The target was a RelE/StbE family addiction module toxin.

Target sequence: MAYEIIWQPRATNAAVRFLQEDPQGLAAVYEAVDALGEDPRPRGSFAFGSTDIRRLHVGDYRVLYVIEEAVIRIIVTSLGRVPG

Starting nanobody (VHH), numbered sequentially along the chain: QVQLVESGGGMVQPGGSLRLSCAASGFTFSNNRMSWVRRAPGKGPEWVSDIYLPSGYKWYADSVKGRFTISRDNAKNTLYLQMNSLKPEDTALYYCARFVLEGKILTLHWGQGTQVTVSS

The predicted pose of the binder on its target:
Amino acid sequence: MAYEIIWQPRATNAAVRFLQEDPQGLAAVYEAVDALGEDPRPRGSFAFGSTDIRRLHVGDYRVLYVIEEAVIRIIVTSLGRVPG
Amino acid sequence: QVQLVESGGGMVQPGGSLRLSCAASGFTFSNNRMSWVRRAPGKGPEWVSDIYLPSGYKWYADSVKGRFTISRDNAKNTLYLQMNSLKPEDTALYYCARFVLEGKILTLHWGQGTQVTVSS
């Protein structure tokens, strides 16, 4: 059963900004986020207040997302980049 | 090769309606999201609406919710944006857009855009 991945505007806008300078890094982010559909809590994901509010680590990027189990959706709420 | 061609823009008075079209071709199904994005004069891009294929899940920005409707025609591979109750603040160049992942590179594809102008 695969979760559908929905991006909120704040996360999408951040992705567009980072894409301009780091298309390879954003490719890795998109692959990792897409994989959440089959595995919502992978090794690189950490609870952020609850088991359903998560932070996914992808290289220098951090993806904040919410698992909505009842409707089988994952909502990507923000995307940030940290110094190396 | 992804190709996106927008059409249907024009000049209308406040309260009017327009339907935008986006002819899409030449892309893989590695990303199931298609979007309408607008760029108002002097502003950066604003995501207006998404449709997620094949589920048909739809998302709208708060500024257009209840007034705009995204849809698709599978037979024509065409994305639509029905815009009702148009306001001057809807004036912008409207694009359809898609993220495409090929190998290790993510790119954002969009067409030339279609101008919508709402003025009295």

Every structure and effect on binding described here was predicted by computation rather than measured.

## Variant 1: F99E

For the binder in complex with the target, F99E was predicted to be a strongly affinity-reducing change. In the starting design, F99 of CDR3 lay against the target's helical residues T12, V16, L19 and Y30. With glutamate, the binder could not be placed reliably, probably because a charge is costly to bury against so nonpolar a surface. The starting design remained the parent, the best design so far and the basis for the next variant.

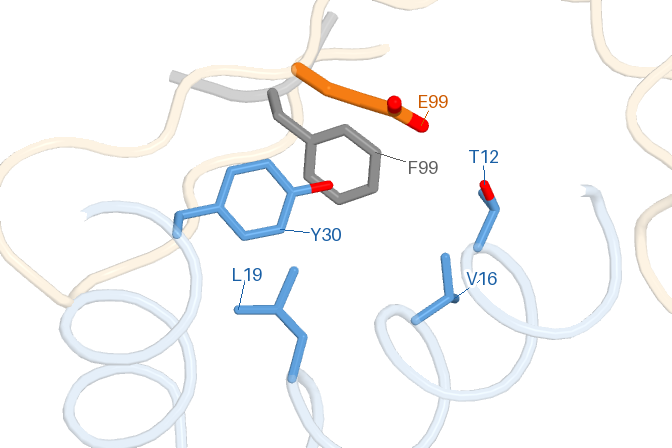
F99E laid onto the parent's pose, with the old side chain in gray, the new one in orange and target residues T12, V16, L19 and Y30 in blue. Throughout, dashed lines are the polar contacts of just the one model drawn; the text counts only contacts that most of the models share.

## Variant 2: W59M

The prediction for W59M was a probable gain in affinity. This CDR2 tryptophan had rested on target P9, whereas methionine reached both Q8 and P9. The binder's framework also gained contacts, P45 with target V16 and Q20, and W47 with target P9. A slimmer, more flexible side chain may have let the neighbouring surfaces settle together. W59M was carried forward.

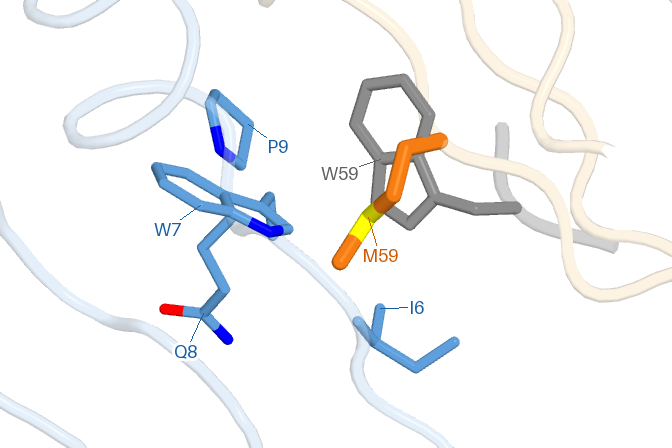
W59M beside target residues I6, W7, Q8 and P9.

## Variant 3: Y52A

Predicted binding with Y52A worsened sharply. Y52, in CDR2, had packed against target I6 and hydrogen-bonded to the backbone of W7, while alanine only grazed E4 and I6. A new hydrogen bond from the backbone of binder W47 to target N13 apparently could not make up for the lost hold on the strand. The parent was retained.

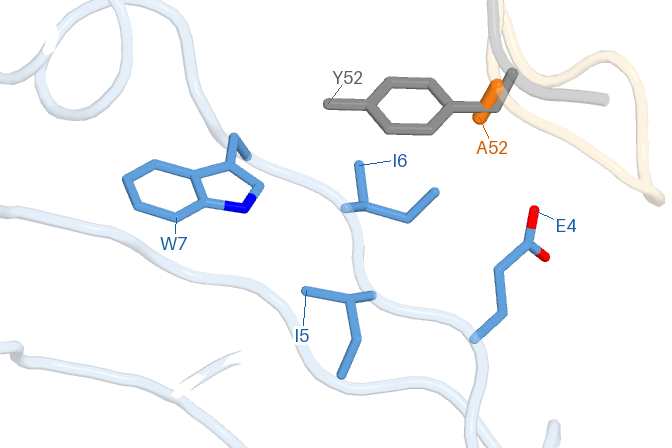
Y52A beside target residues E4, I5, I6 and W7.

## Variant 4: L101F and L106H

Together, the CDR3 substitutions L101F and L106H were computed to be strongly affinity-reducing. L101 had contacted target A27 and E31, whereas phenylalanine met D34. L106 had nestled among target L19, L26, A27 and Y30, with a backbone-to-backbone hydrogen bond to P23, whereas histidine lay against E31. Binder I105 also lost target P23 and Q24, and binder L108 gained L19. The loop seemed to have shifted along the helix, although this variant could not show which substitution was responsible. Neither was kept.

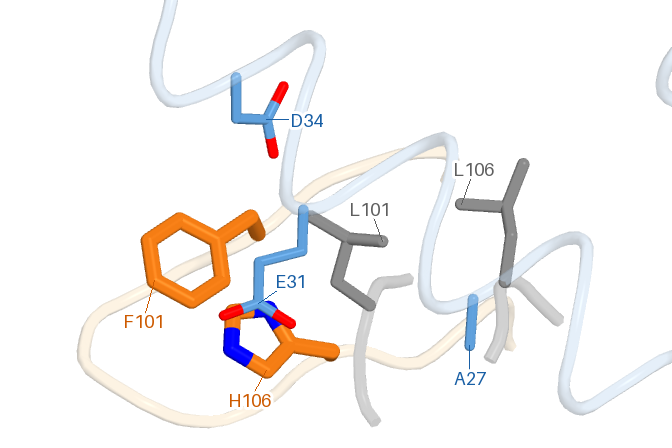
L101F and L106H, with the old binder laid onto the new pose, beside target residues A27, E31 and D34.

## Variant 5: L106H

For L106H alone, the prediction pointed to a large loss in affinity. Where leucine had sat against a largely hydrophobic patch, histidine gave no dependable model of the complex. Its polar ring was probably a poor match for that surface. The substitution was therefore damaging even without L101F, and it was discarded.

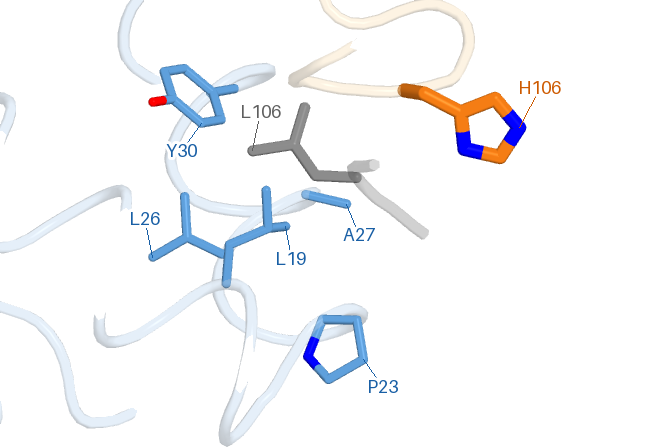
L106H with target residues L19, P23, L26, A27 and Y30.

## Variant 6: L106I

Modelled binding with L106I worsened greatly. Isoleucine preserved the packing against target L19, L26, A27 and Y30 and the backbone hydrogen bond with P23, so the contacts did not explain the result. Branching closer to the backbone may have strained the loop or the fit. Taken with L106H, this suggested a need for leucine's shape as well as its hydrophobicity, and leucine stayed.

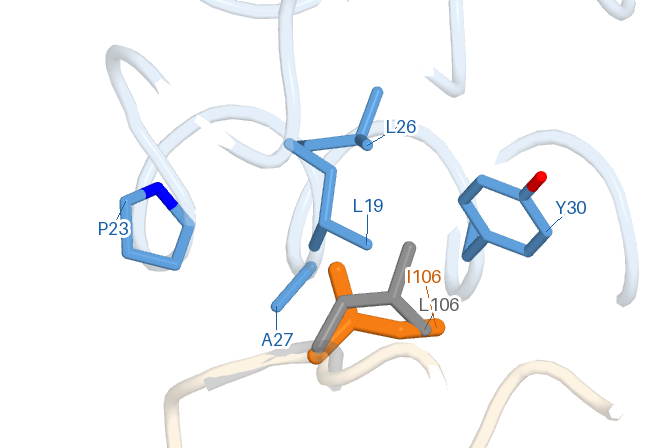
L106I with target residues L19, P23, L26, A27 and Y30.

## Variant 7: K104L

In the modelled complex, K104L was an affinity-reducing change. Lysine and leucine at this CDR3 position both merely brushed target P23, Q24 and A27, leaving no evident cause in the contacts. A charged residue may simply be better suited to the solvated edge of an interface. The parent kept K104.

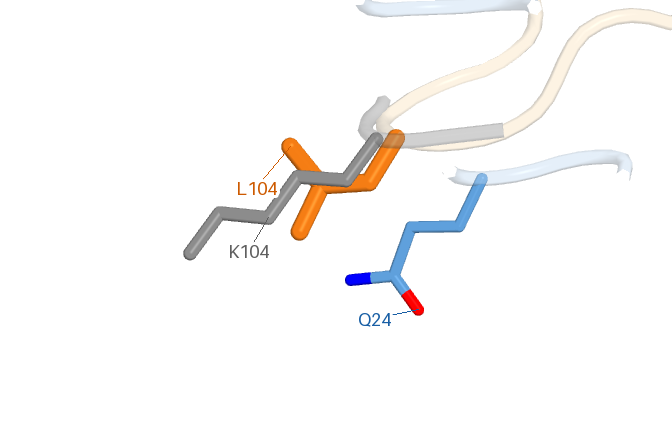
K104L near target residue Q24.

## Variant 8: L53P and Y57E

The CDR2 pair L53P and Y57E gave a probable gain in predicted affinity. L53 had made no lasting contact with the target, and proline only skimmed E4. Y57 had packed against target I6 and R73; glutamate kept the I6 contact and formed a salt bridge with R73, while binder M59 lost target Q8. Charge pairing was a plausible source of the gain, but so was stiffening of the loop by proline, and the two could not be separated. Both substitutions entered the parent.

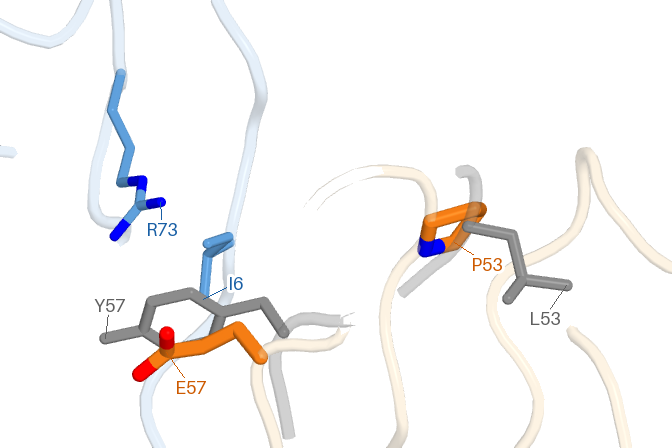
L53P and Y57E with target residues I6 and R73.

## Variant 9: Y52L

Computed binding with Y52L worsened severely. Tyrosine had engaged target I6 and the backbone of W7, but with leucine no bound arrangement could be assigned with confidence. Leucine offers nonpolar bulk without an aromatic ring or a hydroxyl, so this result and Y52A suggested that one or both of those features mattered. Y52 was retained.

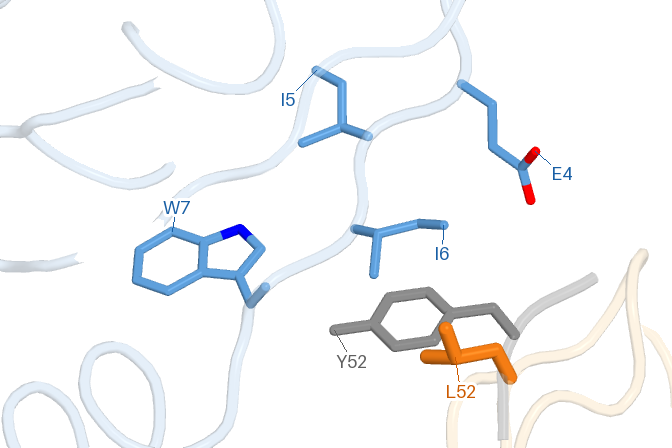
Y52L beside target residues E4, I5, I6 and W7.

## Variant 10: P54R

For the bound nanobody, P54R was predicted to be an affinity-enhancing change. The CDR2 proline had scarcely reached target E4. Arginine packed against E4, hydrogen-bonded to it through its own backbone, and formed a hydrogen bond to the backbone of target A2. The backbone of binder S55 also gained a hydrogen bond to E4. Because proline lacks an amide hydrogen, the benefit may have come from the altered backbone as much as from the longer side chain. P54R was carried forward.

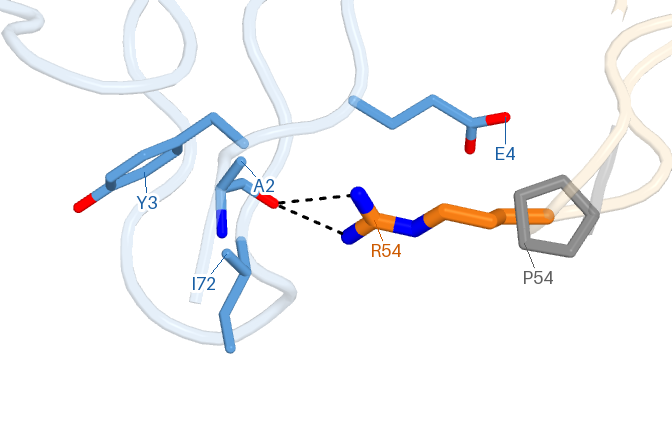
P54R with target residues A2, Y3, E4 and I72.

## Variant 11: Y52N and F99N

The prediction for Y52N with F99N was a probable large loss in affinity. In the parent, Y52 held target I6 and the W7 backbone, and F99 lay against target L19. The variant yielded no trustworthy placement on the target. Small polar amides presumably could not replace the aromatic surfaces, although the share of each substitution was unresolved. Both were rejected.

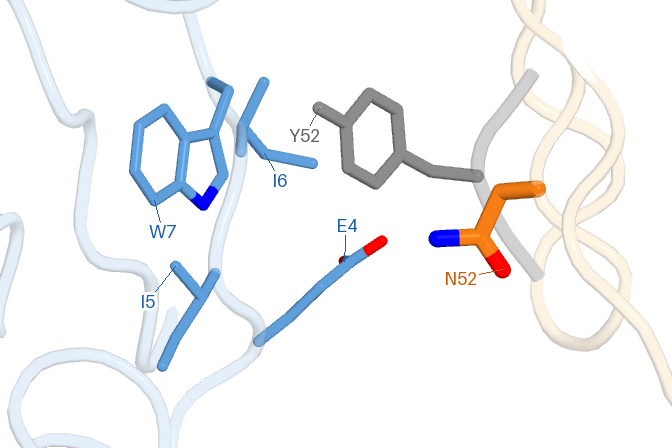
Y52N beside target residues E4, I5, I6 and W7.

## Variant 12: M59W

Predicted binding with the reversion M59W worsened. Methionine had contacted target P9, while tryptophan spread across I6, Q8 and P9; in CDR3, however, binder I105 lost target P23. The bulkier ring may have altered how the whole binder sat. In agreement with variant 2, methionine was preferred and was kept, even though tryptophan here touched more of the target.

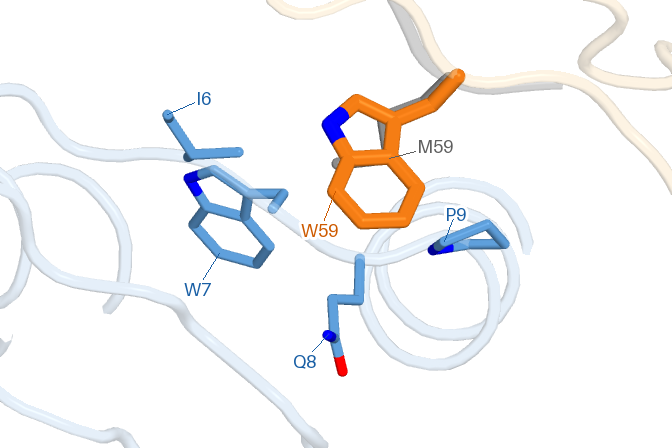
M59W beside target residues I6, W7, Q8 and P9.

## Variant 13: E57Y and M59W

In the computed complex, the double reversion E57Y and M59W was affinity-reducing. Tyrosine kept the packing against target I6 and R73 but replaced the salt bridge to R73 with a hydrogen bond, and tryptophan again covered target I6, Q8 and P9. Since M59W alone had also been unfavorable, the loss could not be assigned to the missing salt bridge. The parent was unchanged.

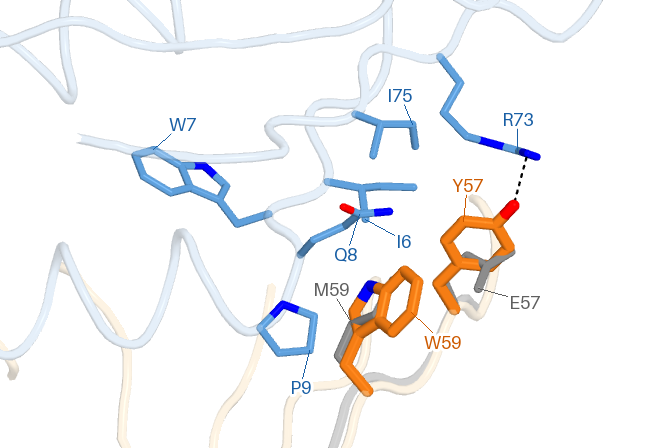
E57Y and M59W with target residues I6, W7, Q8, P9, R73 and I75.

## Variant 14: I105K

I105K probably made no real difference to predicted affinity. Lysine lay against target P23 and Q24, just as the CDR3 isoleucine had. Its methylene chain may have supplied similar packing while leaving the charged tip in solvent. With no clear advantage, it was not adopted.

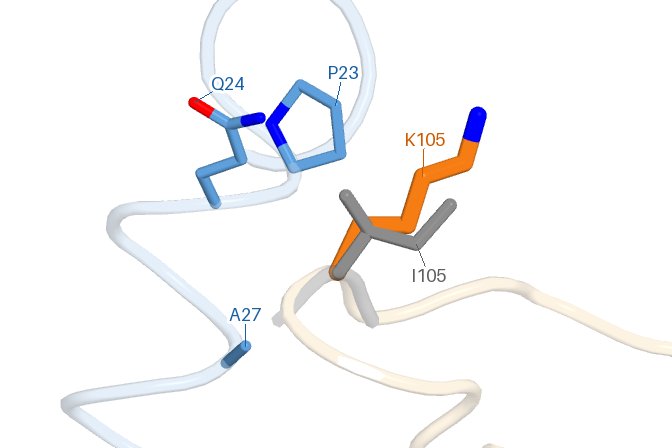
I105K with target residues P23, Q24 and A27.

## Variant 15: R33W

Modelled binding with R33W worsened markedly. R33, in CDR1, had rested against target W7 and hydrogen-bonded to T12. Tryptophan kept the W7 contact and reached target Y30, but the hydrogen bond disappeared. Added aromatic packing seemed a poor exchange for arginine's flexible reach and polar end, and R33 was retained.

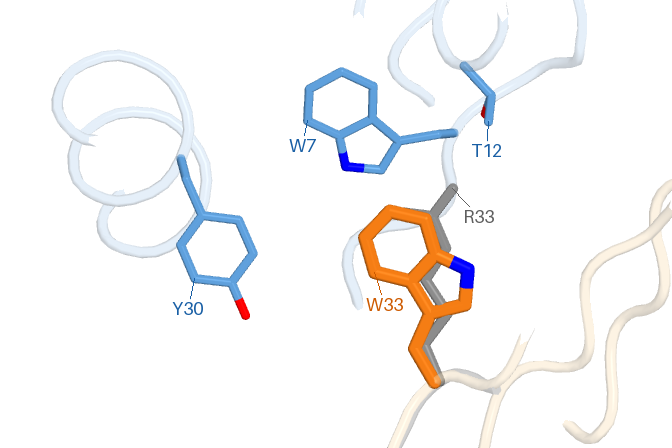
R33W with target residues W7, T12 and Y30.

## Variant 16: D50G

For the binder on its target, D50G was computed to be an affinity-reducing change. The CDR2 aspartate had made only glancing contact with target T12, and glycine made no persistent contact, although binder F99 now reached T12. These small shifts did not account for the loss. Aspartate may have supported the binder's own structure, or glycine may have loosened the backbone. D50 stayed in the parent.

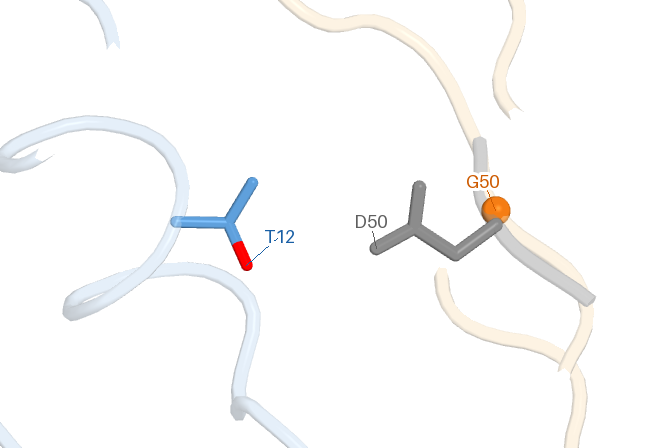
D50G near target residue T12.

## Variant 17: P53H

The prediction for P53H was a probable loss in affinity. Proline and histidine were both at the margin of contact with target E4, so the interface offered no explanation. One possibility was that proline's restricted backbone helped to position the neighbouring CDR2 residues. Proline was kept.

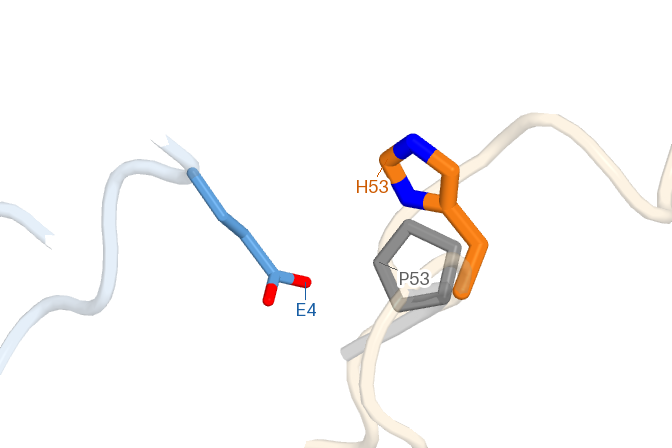
P53H near target residue E4.

## Variant 18: S55H

Predicted binding with S55H held. Like the CDR2 serine, histidine hydrogen-bonded to target E4 through both backbone and side chain, and it added a hydrogen bond to the backbone of target V71. That bond brought no evident benefit, perhaps because it only replaced bonds to water. The parent kept S55.

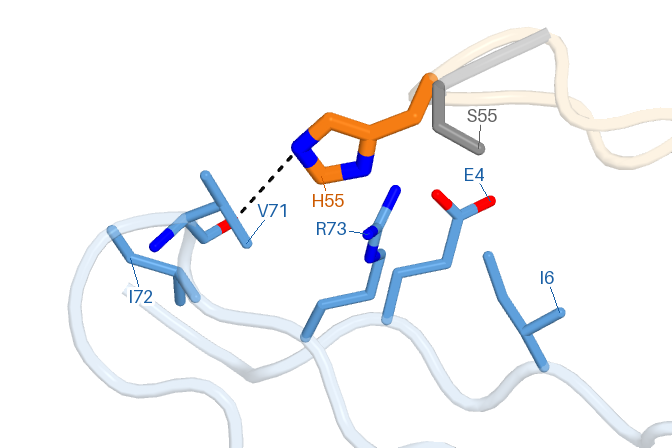
S55H with target residues E4, I6, V71, I72 and R73.

## The final design and the target's preferences

The best design was variant 10, which carried L53P, P54R, Y57E and W59M, all in CDR2. Its interface was modelled with confidence, and it was predicted to bind far better than the starting nanobody.

Final sequence: QVQLVESGGGMVQPGGSLRLSCAASGFTFSNNRMSWVRRAPGKGPEWVSDIYPRSGEKMYADSVKGRFTISRDNAKNTLYLQMNSLKPEDTALYYCARFVLEGKILTLHWGQGTQVTVSS

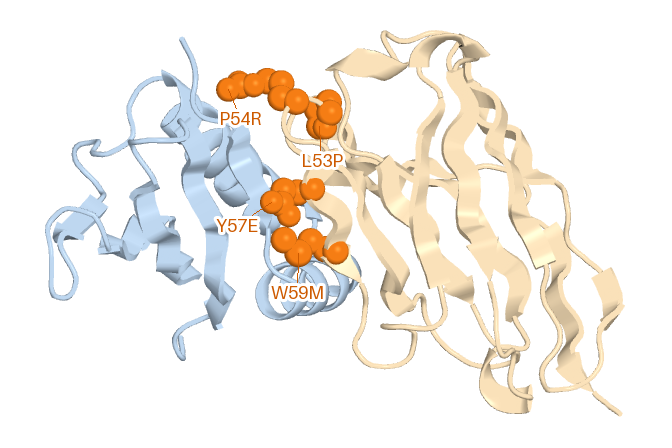
The whole final complex, with the target in pale blue, the binder in pale orange and the side chains that differ from the start as orange spheres.

On the target's helices, the predictions favored hydrophobic CDR3 side chains of particular shape: leucine at 106, against target L19, L26, A27 and Y30, and phenylalanine at 99, against L19. Binder L101 and I105 extended this surface, with lysine tolerated at 105. From the framework, P45 met target Q20, and W47 met P9 and T12.

Around the target's strands, the predictions favored packing combined with polar bonds. Tyrosine was preferred at binder position 52, engaging target I6 and the W7 backbone, and arginine at 33, linking target W7 and T12. Arginine at 54 and either serine or histidine at 55 supplied hydrogen bonds to target E4, while methionine at 59 suited the surface at P9. Glutamate at 57, opposite target R73, was favored together with proline at 53, although its own contribution was never isolated.

The predictions argued most strongly against a negative charge at binder position 99, histidine or even isoleucine at 106, smaller nonaromatic residues at 52, and tryptophan at 33. They also disfavored tryptophan at 59 and the replacements tried for D50, P53 and K104, residues that mattered despite having little direct contact with the target.